# A helical minibinder against a DUF6879 protein

The starting design was a 73-residue minibinder that laid two helices against a DUF6879 domain-containing protein from Streptosporangiaceae.

Target sequence: MALLTPAEFGALWDAFQHTAFKFEVRDRYDVPSEQESLRRFLAGQPDPERAARPWLAKMKAATGEGKRVERVRVVTEPHSDYVRWLLAGAPLNAAAGEDVRYLPRTHAATLELPDHDFAIFDSARLVLLNFDDQDRPLQHELVTDPDMVLRHCQWRDAAWHHAMPYDQYAGR

Starting binder sequence: MSEEEREREERIEKLEAAKATSAENYEGAAKELEELRKEGKLSKAKEKEYLKEMKRSADVMREYSIAIEKAKK

The predicted pose of the binder on its target:
């Protein structure tokens, strides 16, 4: 188990060969780079820079090569402002080839899914995504224990099976 | 059996169980797809969704098979 610098974590997103999966359980993340976009959204203002994010270009390149980028978001209903903002931008992620699915928190509880964030690369590398009590990112942890990796792969598979694609979730 | 051998065998059993769950997901999606097709209720969009999920389940099974083979060595 080793703490990752932001550069080391970013390198995993550059290096994965087949699949990347992210499990996100918070209704809010306090990420400074997202604050202006969220502010514009809540004010009903246009945000043309949202479609120009470097992340979207990176994901479009990866998925264009046939890699799979998947995410399950566990959300509380009714939605927080942050989740409303995420859902409004979800078509941009889908256009970049990301496959993002949604799971109501009450449903996730019945499935005994974990209440912590994580990422899995190529079903072989586990990163625990750490946040403080104010939803701010802390250093993330690379986990090499094969049993922990397998357990999180099982949680990923259960979460994915039960989560709803964006169109299905938004059209409820 | 040594502690490391016991741990390796337990990991293989867990990997086999995870692979079996993915196979069940594949079969479930295939059954639902075929039922909709027989009932004439299968849109092209729905078919694409089911085939995508079946392919994903198959890919995950392959990843587990690779992990099982590595654990046996």
């Amino acid at each position: 188990m080793a703490l990752l610098t932001p550069a080391e974590f970013g390198a995993l997103w550059d290096a994965f060969q087949h699949t990347a999966f992210k499990f996100e359980v918070r209704d809010r993340y306090d990420v400074p780079s997202e604050q202006e976009s969220l502010r514009r959204f809540l004010a009903g203002q246009p945000d043309p820079e949202r479609a120009a994010r470097p992340w979207l270009a990176k994901m479009k390149a990866a998925t264009g090569e046939g890699k799979r980028v998947e995410r399950v978001r566990v959300v509380t209903e009714p939605h927080s402002d942050y989740v409303r903002w995420l859902l409004a931008g979800a078509p941009l992620n889908a256009a970049a080839g990301e496959d993002v699915r949604y799971l109501p928190r009450t449903h996730a509880a019945t499935l005994e899914l974990p209440d912590h964030d994580f990422a899995i690369f190529d079903s072989a590398r586990l990163v625990l995504l750490n946040f403080d009590d104010q939803d701010r990112p802390l250093q993330h942890e690379l986990v090499t224990d094969p049993d922990m990796v397998l357990r999180h792969c099982q949680w990923r598979d259960a979460a994915w099976h039960h989560a709803m694609p964006y169109d299905q979730y938004a059209g409820r | 059996m040594s502690e490391e051998e016991r741990e390796r065998e337990e990991r293989i059993e867990k990997l086999e169980a995870a692979k079996a769950t993915s196979a069940e997901n594949y079969e479930g999606a295939a059954k639902e797809l075929e039922e909709l097709r027989k009932e004439g209720k299968l849109s092209k969009a729905k078919e694409k969704e089911y085939l995508k999920e079946m392919k994903r389940s198959a890919d995950v099974m392959r990843e587990y098979s690779i992990a099982i083979e590595k654990a046996k060595k």

On binder helix 1, Lys14 and Leu15 rested against target Leu150, and Asn25 against target His161. Helix 2 crossed a charged surface, where binder Lys52, Glu53, Arg56 and Asp59 formed salt bridges with target Asp99, Arg101, Glu70 and Arg68, respectively. Farther along, binder Glu63 and Tyr64 added hydrogen bonds and packing.

Each variant was compared with the parent sequence, meaning the best design up to that point. All structures and binding effects described here were computed, and only experiments could confirm them.

## Helix 2 and the polar face of the target

With p.Glu63Arg in place, the binder was predicted to fall far short of the parent sequence. Binder Glu63 had hydrogen-bonded to target Ser123 and packed against it, whereas the variant could not be placed reliably. A longer, positive side chain probably suited this loop poorly because it could not accept hydrogen bonds.

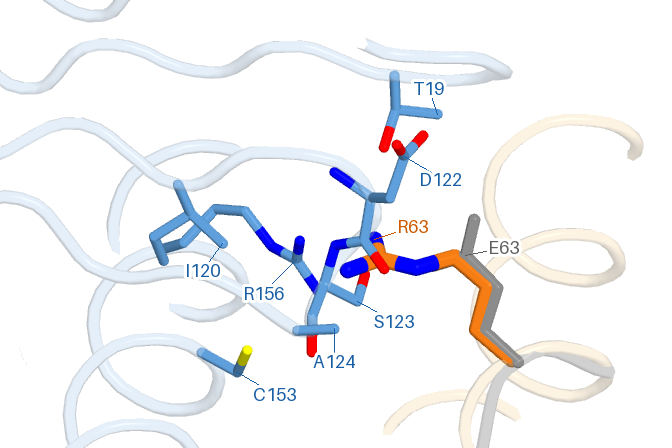
The p.Glu63Arg variant laid onto the parent's pose near target Thr19, Asp122 and Ser123, with the old side chain gray, the new one orange and target residues blue. The close-ups each come from a single predicted structure, whose polar contacts are dashed; the discussion ignores those that don't recur across predictions.

The p.Tyr64Arg variant probably bound worse, according to the prediction. Binder Tyr64 had lain against target Cys153 and hydrogen-bonded to target Asp157. No dependable complex emerged with arginine, suggesting that a flexible cation could not replace the ring, even with an acid nearby.

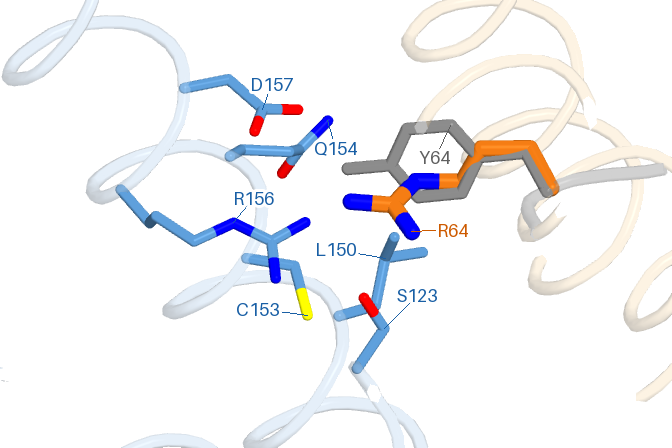
The p.Tyr64Arg variant overlaid on the parent's pose, by target Cys153 and Asp157.

Taken on its own, p.Lys52Tyr appeared to disfavor binding in the model. It removed the charge that had paired binder Lys52 with target Asp99. That loss was a plausible cause, although the variant's own contacts remained uncertain.

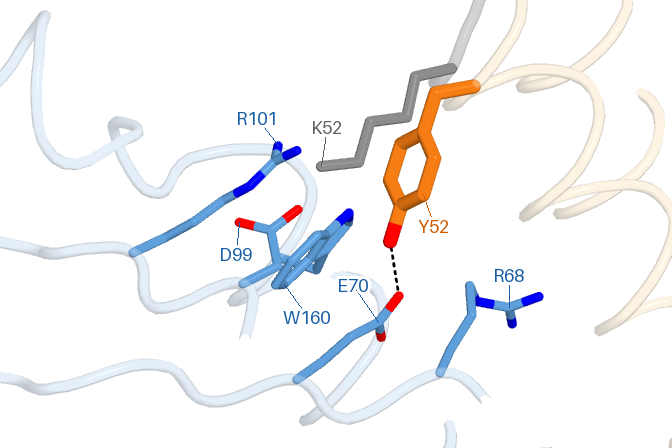
Binder p.Lys52Tyr near target Arg68 and Asp99.

With p.Tyr64Gln in place, the binder was expected to underperform the parent sequence, and its position on the target was unresolved. Glutamine can hydrogen-bond as tyrosine does, so this result, like that for arginine, pointed to the value of the ring against target Cys153.

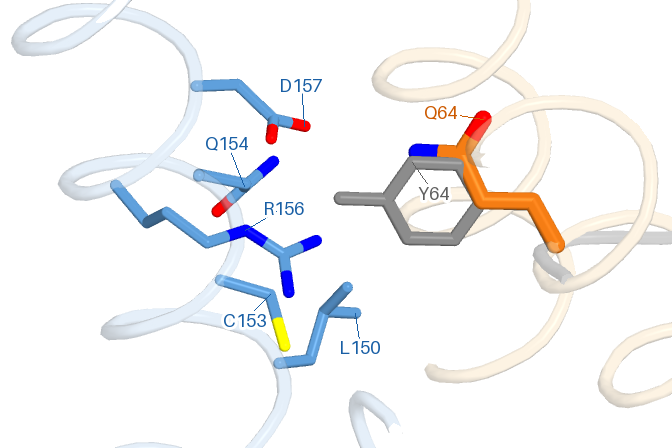
The p.Tyr64Gln variant overlaid on the parent's pose, by target Cys153 and Asp157.

The p.Val60Ser variant probably bound far worse, as modelled. Binder Val60 had only grazed target Arg156 and Asp157, and serine gave no trustworthy arrangement. Its smaller size or lower helix propensity may have mattered, but the contacts did not explain so large a drop.

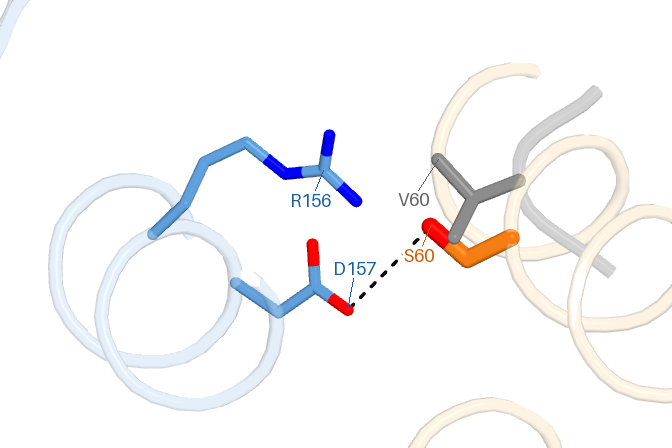
Binder p.Val60Ser facing target Arg156 and Asp157.

By itself, p.Glu53Trp was predicted to disfavor binding strongly. Binder Glu53 had formed a salt bridge with target Arg101 and a hydrogen bond to target Trp160. The variant found no clear fit, perhaps because the indole brought considerable bulk and no charge.

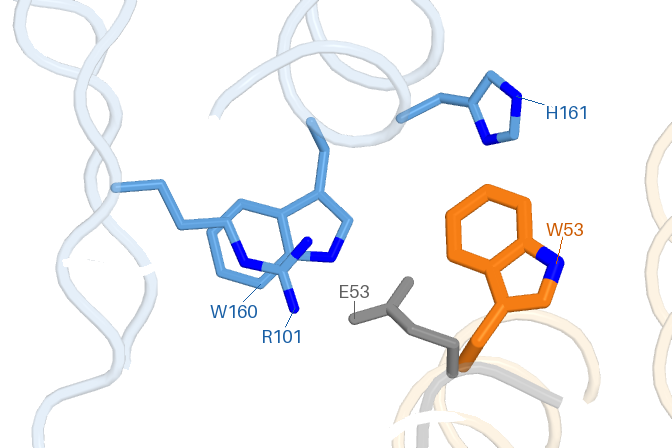
Binder p.Glu53Trp near target Arg101 and Trp160.

## Around target Asp157 and the neighboring charges

With p.Asn25Arg in place, the binder was predicted to outbind the parent sequence. Binder Arg25 kept asparagine's packing against target His161 and added a hydrogen bond to the backbone of target Asp157, probably thanks to its longer reach. The mutation was carried forward.

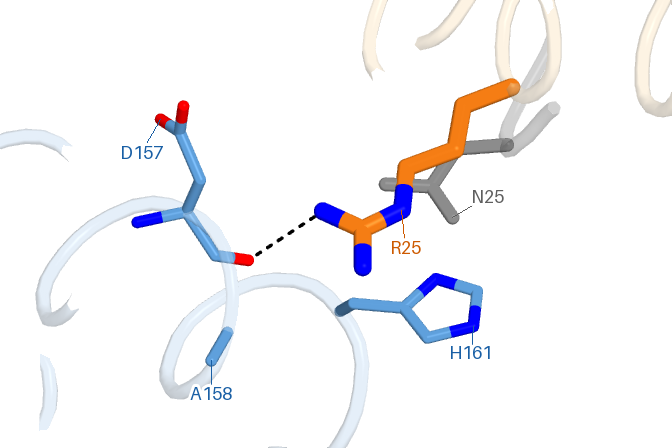
Binder p.Asn25Arg beside target Asp157 and His161.

The p.Arg56Leu variant was computed to bind far worse. Binder Arg56 had packed against target Arg68, Glu70 and Trp160 and formed a salt bridge with that glutamate. Leucine left the binding mode undefined, suggesting that these contacts outweighed any repulsion from nearby target Arg156.

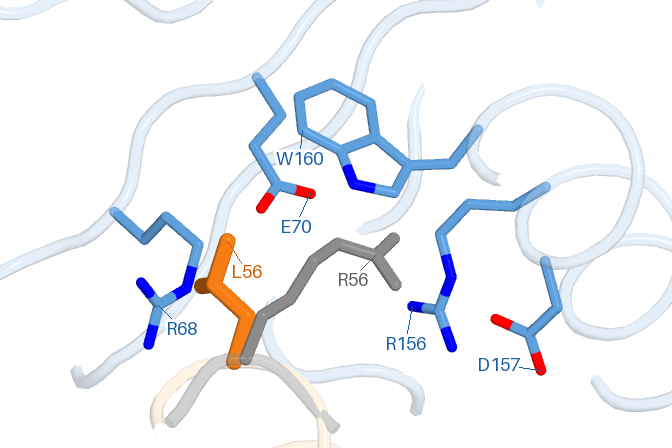
The p.Arg56Leu variant overlaid on the parent's pose, by target Glu70 and Trp160.

Taken together, p.Glu53Gly and p.Glu63Arg sharply disfavored predicted binding. Binder Glu53 had engaged target Arg101 and Trp160, while binder Glu63 had hydrogen-bonded to target Thr19 and Ser123. No reliable complex was obtained. Because p.Glu63Arg alone had already been very costly, any added harm from glycine could not be judged.

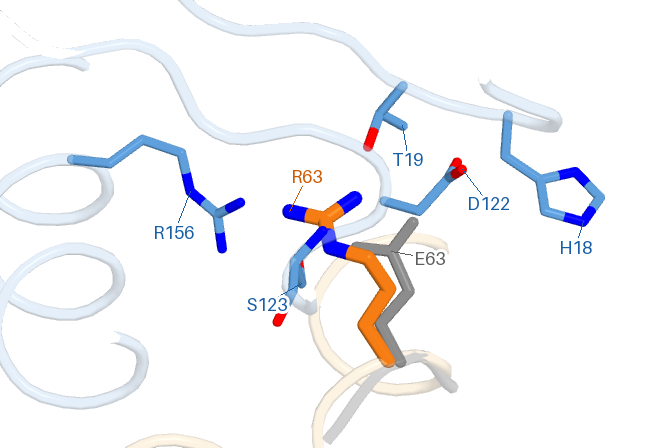
The double variant's p.Glu63Arg, overlaid on the parent's pose near target Thr19 and Ser123.

With p.Val60His in place, the modelled binder far outperformed the parent sequence, and the mutation was kept. Histidine packed against target Arg156, which valine had scarcely reached. Together with the serine result, this suggested a space that rewarded a larger side chain.

Contacts also shifted elsewhere. Binder Lys14 replaced binder Arg11 as the salt-bridge partner of target Asp147, and binder Arg25 exchanged its hydrogen bond to the target Asp157 backbone for a salt bridge with that residue. Binder Lys55 gained a hydrogen bond to the target Gly66 backbone, while binder Glu53 lost its bridge to target Arg101.

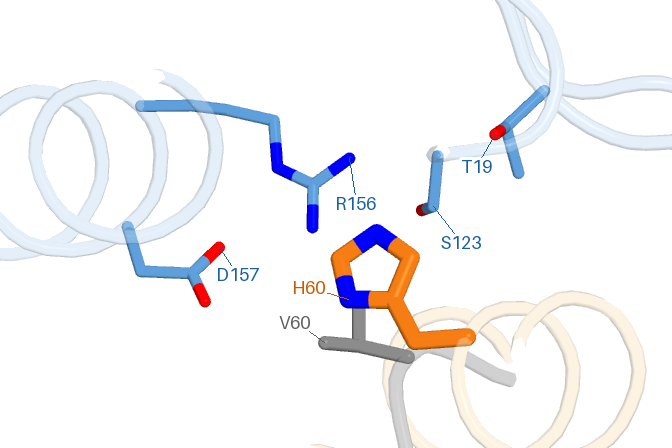
Binder p.Val60His facing target Arg156 and Asp157.

## Helix 1 and the patch around target Leu150

The p.Ala18Phe variant probably bound better, by the prediction. Binder Ala18 had just brushed target Leu150, whereas phenylalanine lay across target Leu150, Cys153 and Gln154. The ring presumably buried helix surface beyond a methyl group's reach. This variant became the parent sequence.

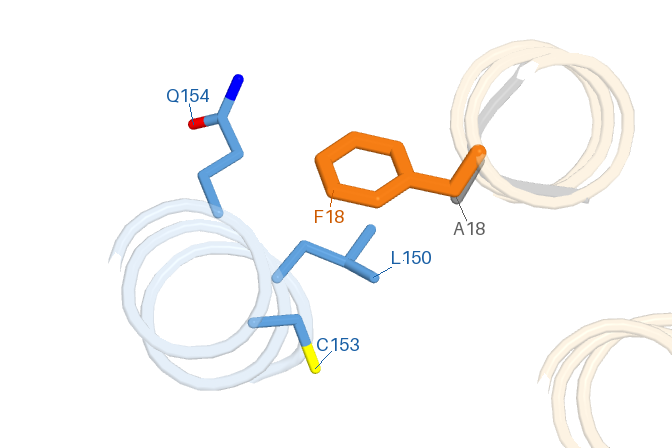
Binder p.Ala18Phe with target Leu150, Cys153 and Gln154.

On its own, p.Lys14Tyr appeared to weaken computed binding. Tyrosine preserved the packing against target Leu150 but lost the salt bridge to target Asp147. Charge therefore seemed more useful than a ring at this edge of the patch.

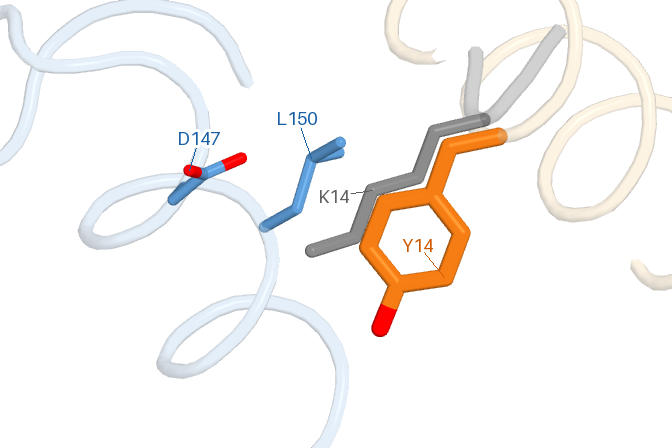
Binder p.Lys14Tyr beside target Asp147 and Leu150.

## The target's loops and the rim of the interface

With p.Arg11Leu and p.Asp59Tyr in place, the binder was expected to outbind the parent sequence, and both were retained. Binder Leu11 packed against target Pro146 as arginine had. Binder Asp59 had rested on target Thr19, while tyrosine spread over target His18, Thr19, Gly66 and Arg68 and hydrogen-bonded to the Gly66 backbone. Target Arg68 also lost contact with binder Arg56 and lay near the like-charged binder Lys52. Tyrosine's broader footprint could have explained the gain, but neither mutation was tested alone.

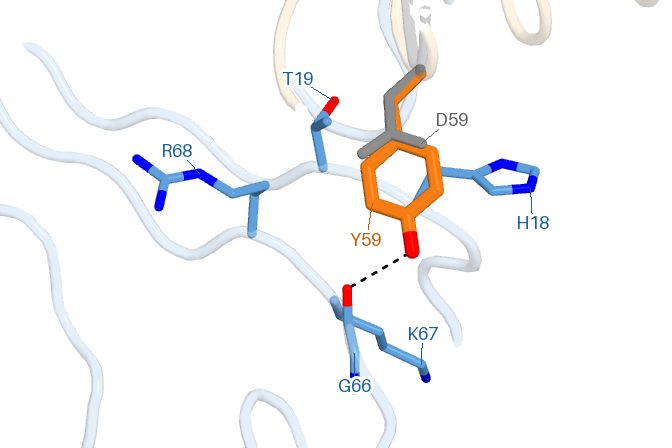
Binder p.Asp59Tyr with target His18, Thr19, Gly66 and Arg68.

The variant combining p.Leu11Arg and p.Glu63Asp probably bound worse, as computed. Binder residue 11 still contacted target Pro146. Binder Glu63 had hydrogen-bonded to target Ser123 and to both side chain and backbone of target Thr19, but aspartate bonded to target His18 instead and stayed near the like-charged target Asp122. The shorter acid may have lacked reach, though the reversion at position 11 could also have contributed.

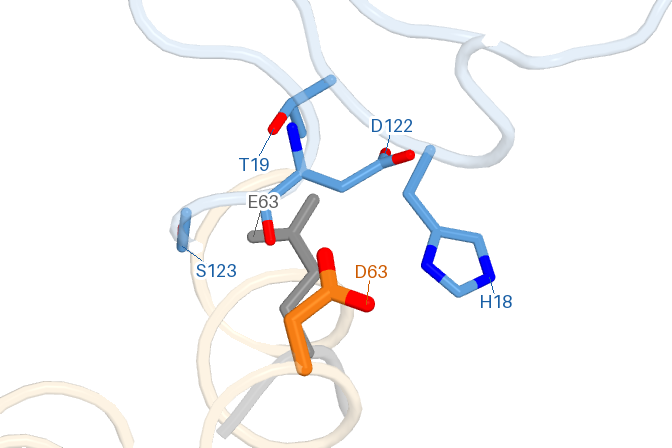
Binder p.Glu63Asp among target His18, Thr19, Asp122 and Ser123.

Taken alone, p.Arg62Lys appeared neutral for predicted binding and was not adopted. Either long, basic side chain packed against target His18, so the guanidinium group seemed dispensable. Binder Lys14 and Tyr64 lost their packing against target Leu150 without evident cost.

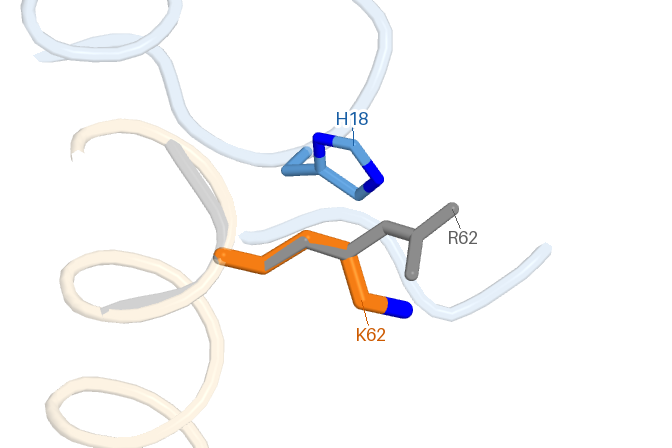
Binder p.Arg62Lys beside target His18.

## Between the target's strands and helix

With p.Arg56Ile in place, the binder was predicted to trail the parent sequence by a wide margin. Binder Arg56 had by then formed salt bridges with target Glu70 and Asp157 while lying against target Trp160. Isoleucine, like leucine, yielded no credible placement, suggesting that hydrophobic packing could not replace a positive charge between these acids.

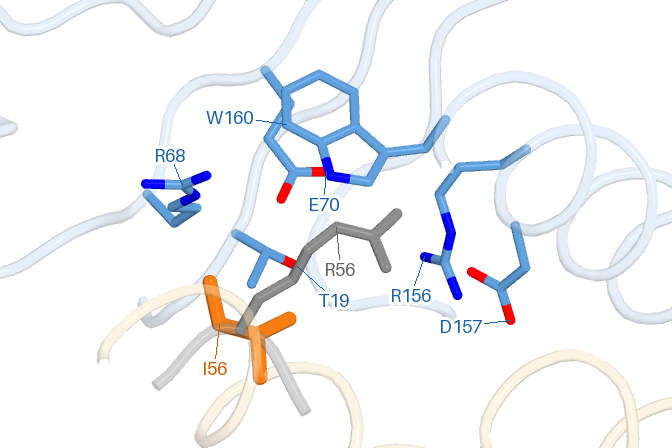
Binder p.Arg56Ile near target Glu70, Asp157 and Trp160.

The variant carrying p.Arg25Tyr and p.Tyr59Ala probably bound about equally well in the model, and the parent sequence was kept. Binder Tyr25 traded the salt bridge with target Asp157 for packing against that residue and target His161. Binder Ala59 gave up tyrosine's loop contacts and only skimmed target Thr19.

Among other shifts, binder Glu53 gained a hydrogen bond to target His161, binder Arg56 regained contact with target Arg68, and binder Lys55 lost its bond to target Gly66. Gains may have offset losses, or both mutations may have mattered little.

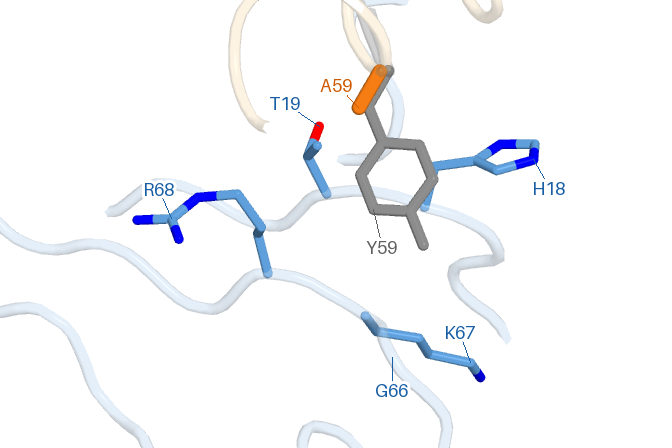
Binder p.Tyr59Ala near target His18, Thr19, Gly66 and Arg68.

Tried alone on this later parent sequence, p.Tyr64Arg strongly disfavored modelled binding. Here binder Tyr64 had packed against target Ser123 and Leu150 and hydrogen-bonded to target Arg156. The variant's geometry was uncertain, but arginine plausibly sacrificed that packing and brought two positive charges together.

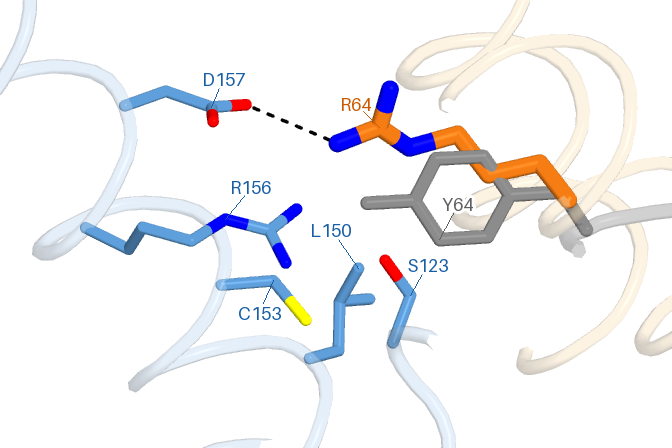
The p.Tyr64Arg variant overlaid on the parent's pose, by target Ser123, Leu150 and Arg156.

## The whole interface

The best design carried p.Arg11Leu, p.Ala18Phe, p.Asn25Arg, p.Asp59Tyr and p.Val60His. It was predicted to bind far better than the starting design, and its interface was modelled with confidence.

Final binder sequence: MSEEEREREELIEKLEAFKATSAERYEGAAKELEELRKEGKLSKAKEKEYLKEMKRSAYHMREYSIAIEKAKK

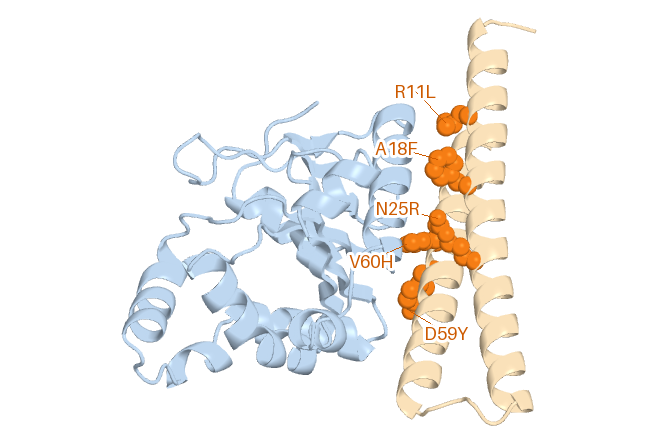
The final complex, with the target pale blue, the binder pale orange and side chains that differ from the start as orange spheres.

The predictions favored an interface carried by four positions on binder helix 2. These were arginine at 56 between target Glu70 and Asp157, histidine at 60 against target Arg156, glutamate at 63 reaching target Thr19 and Ser123, and tyrosine at 64 beside target Leu150. On helix 1, they favored an aromatic ring at 18 over target Leu150, lysine at 14 for target Asp147, and arginine over asparagine at 25. Binder Leu11 and Tyr59 were supported only as a pair, and position 62 accepted either arginine or lysine.

The changes to avoid in the binder, by these predictions, were branched hydrophobic residues at 56, serine at 60, charge reversal at 63, flexible polar replacements for the ring at 64, and aromatic residues in place of the charges at 14, 52 or 53.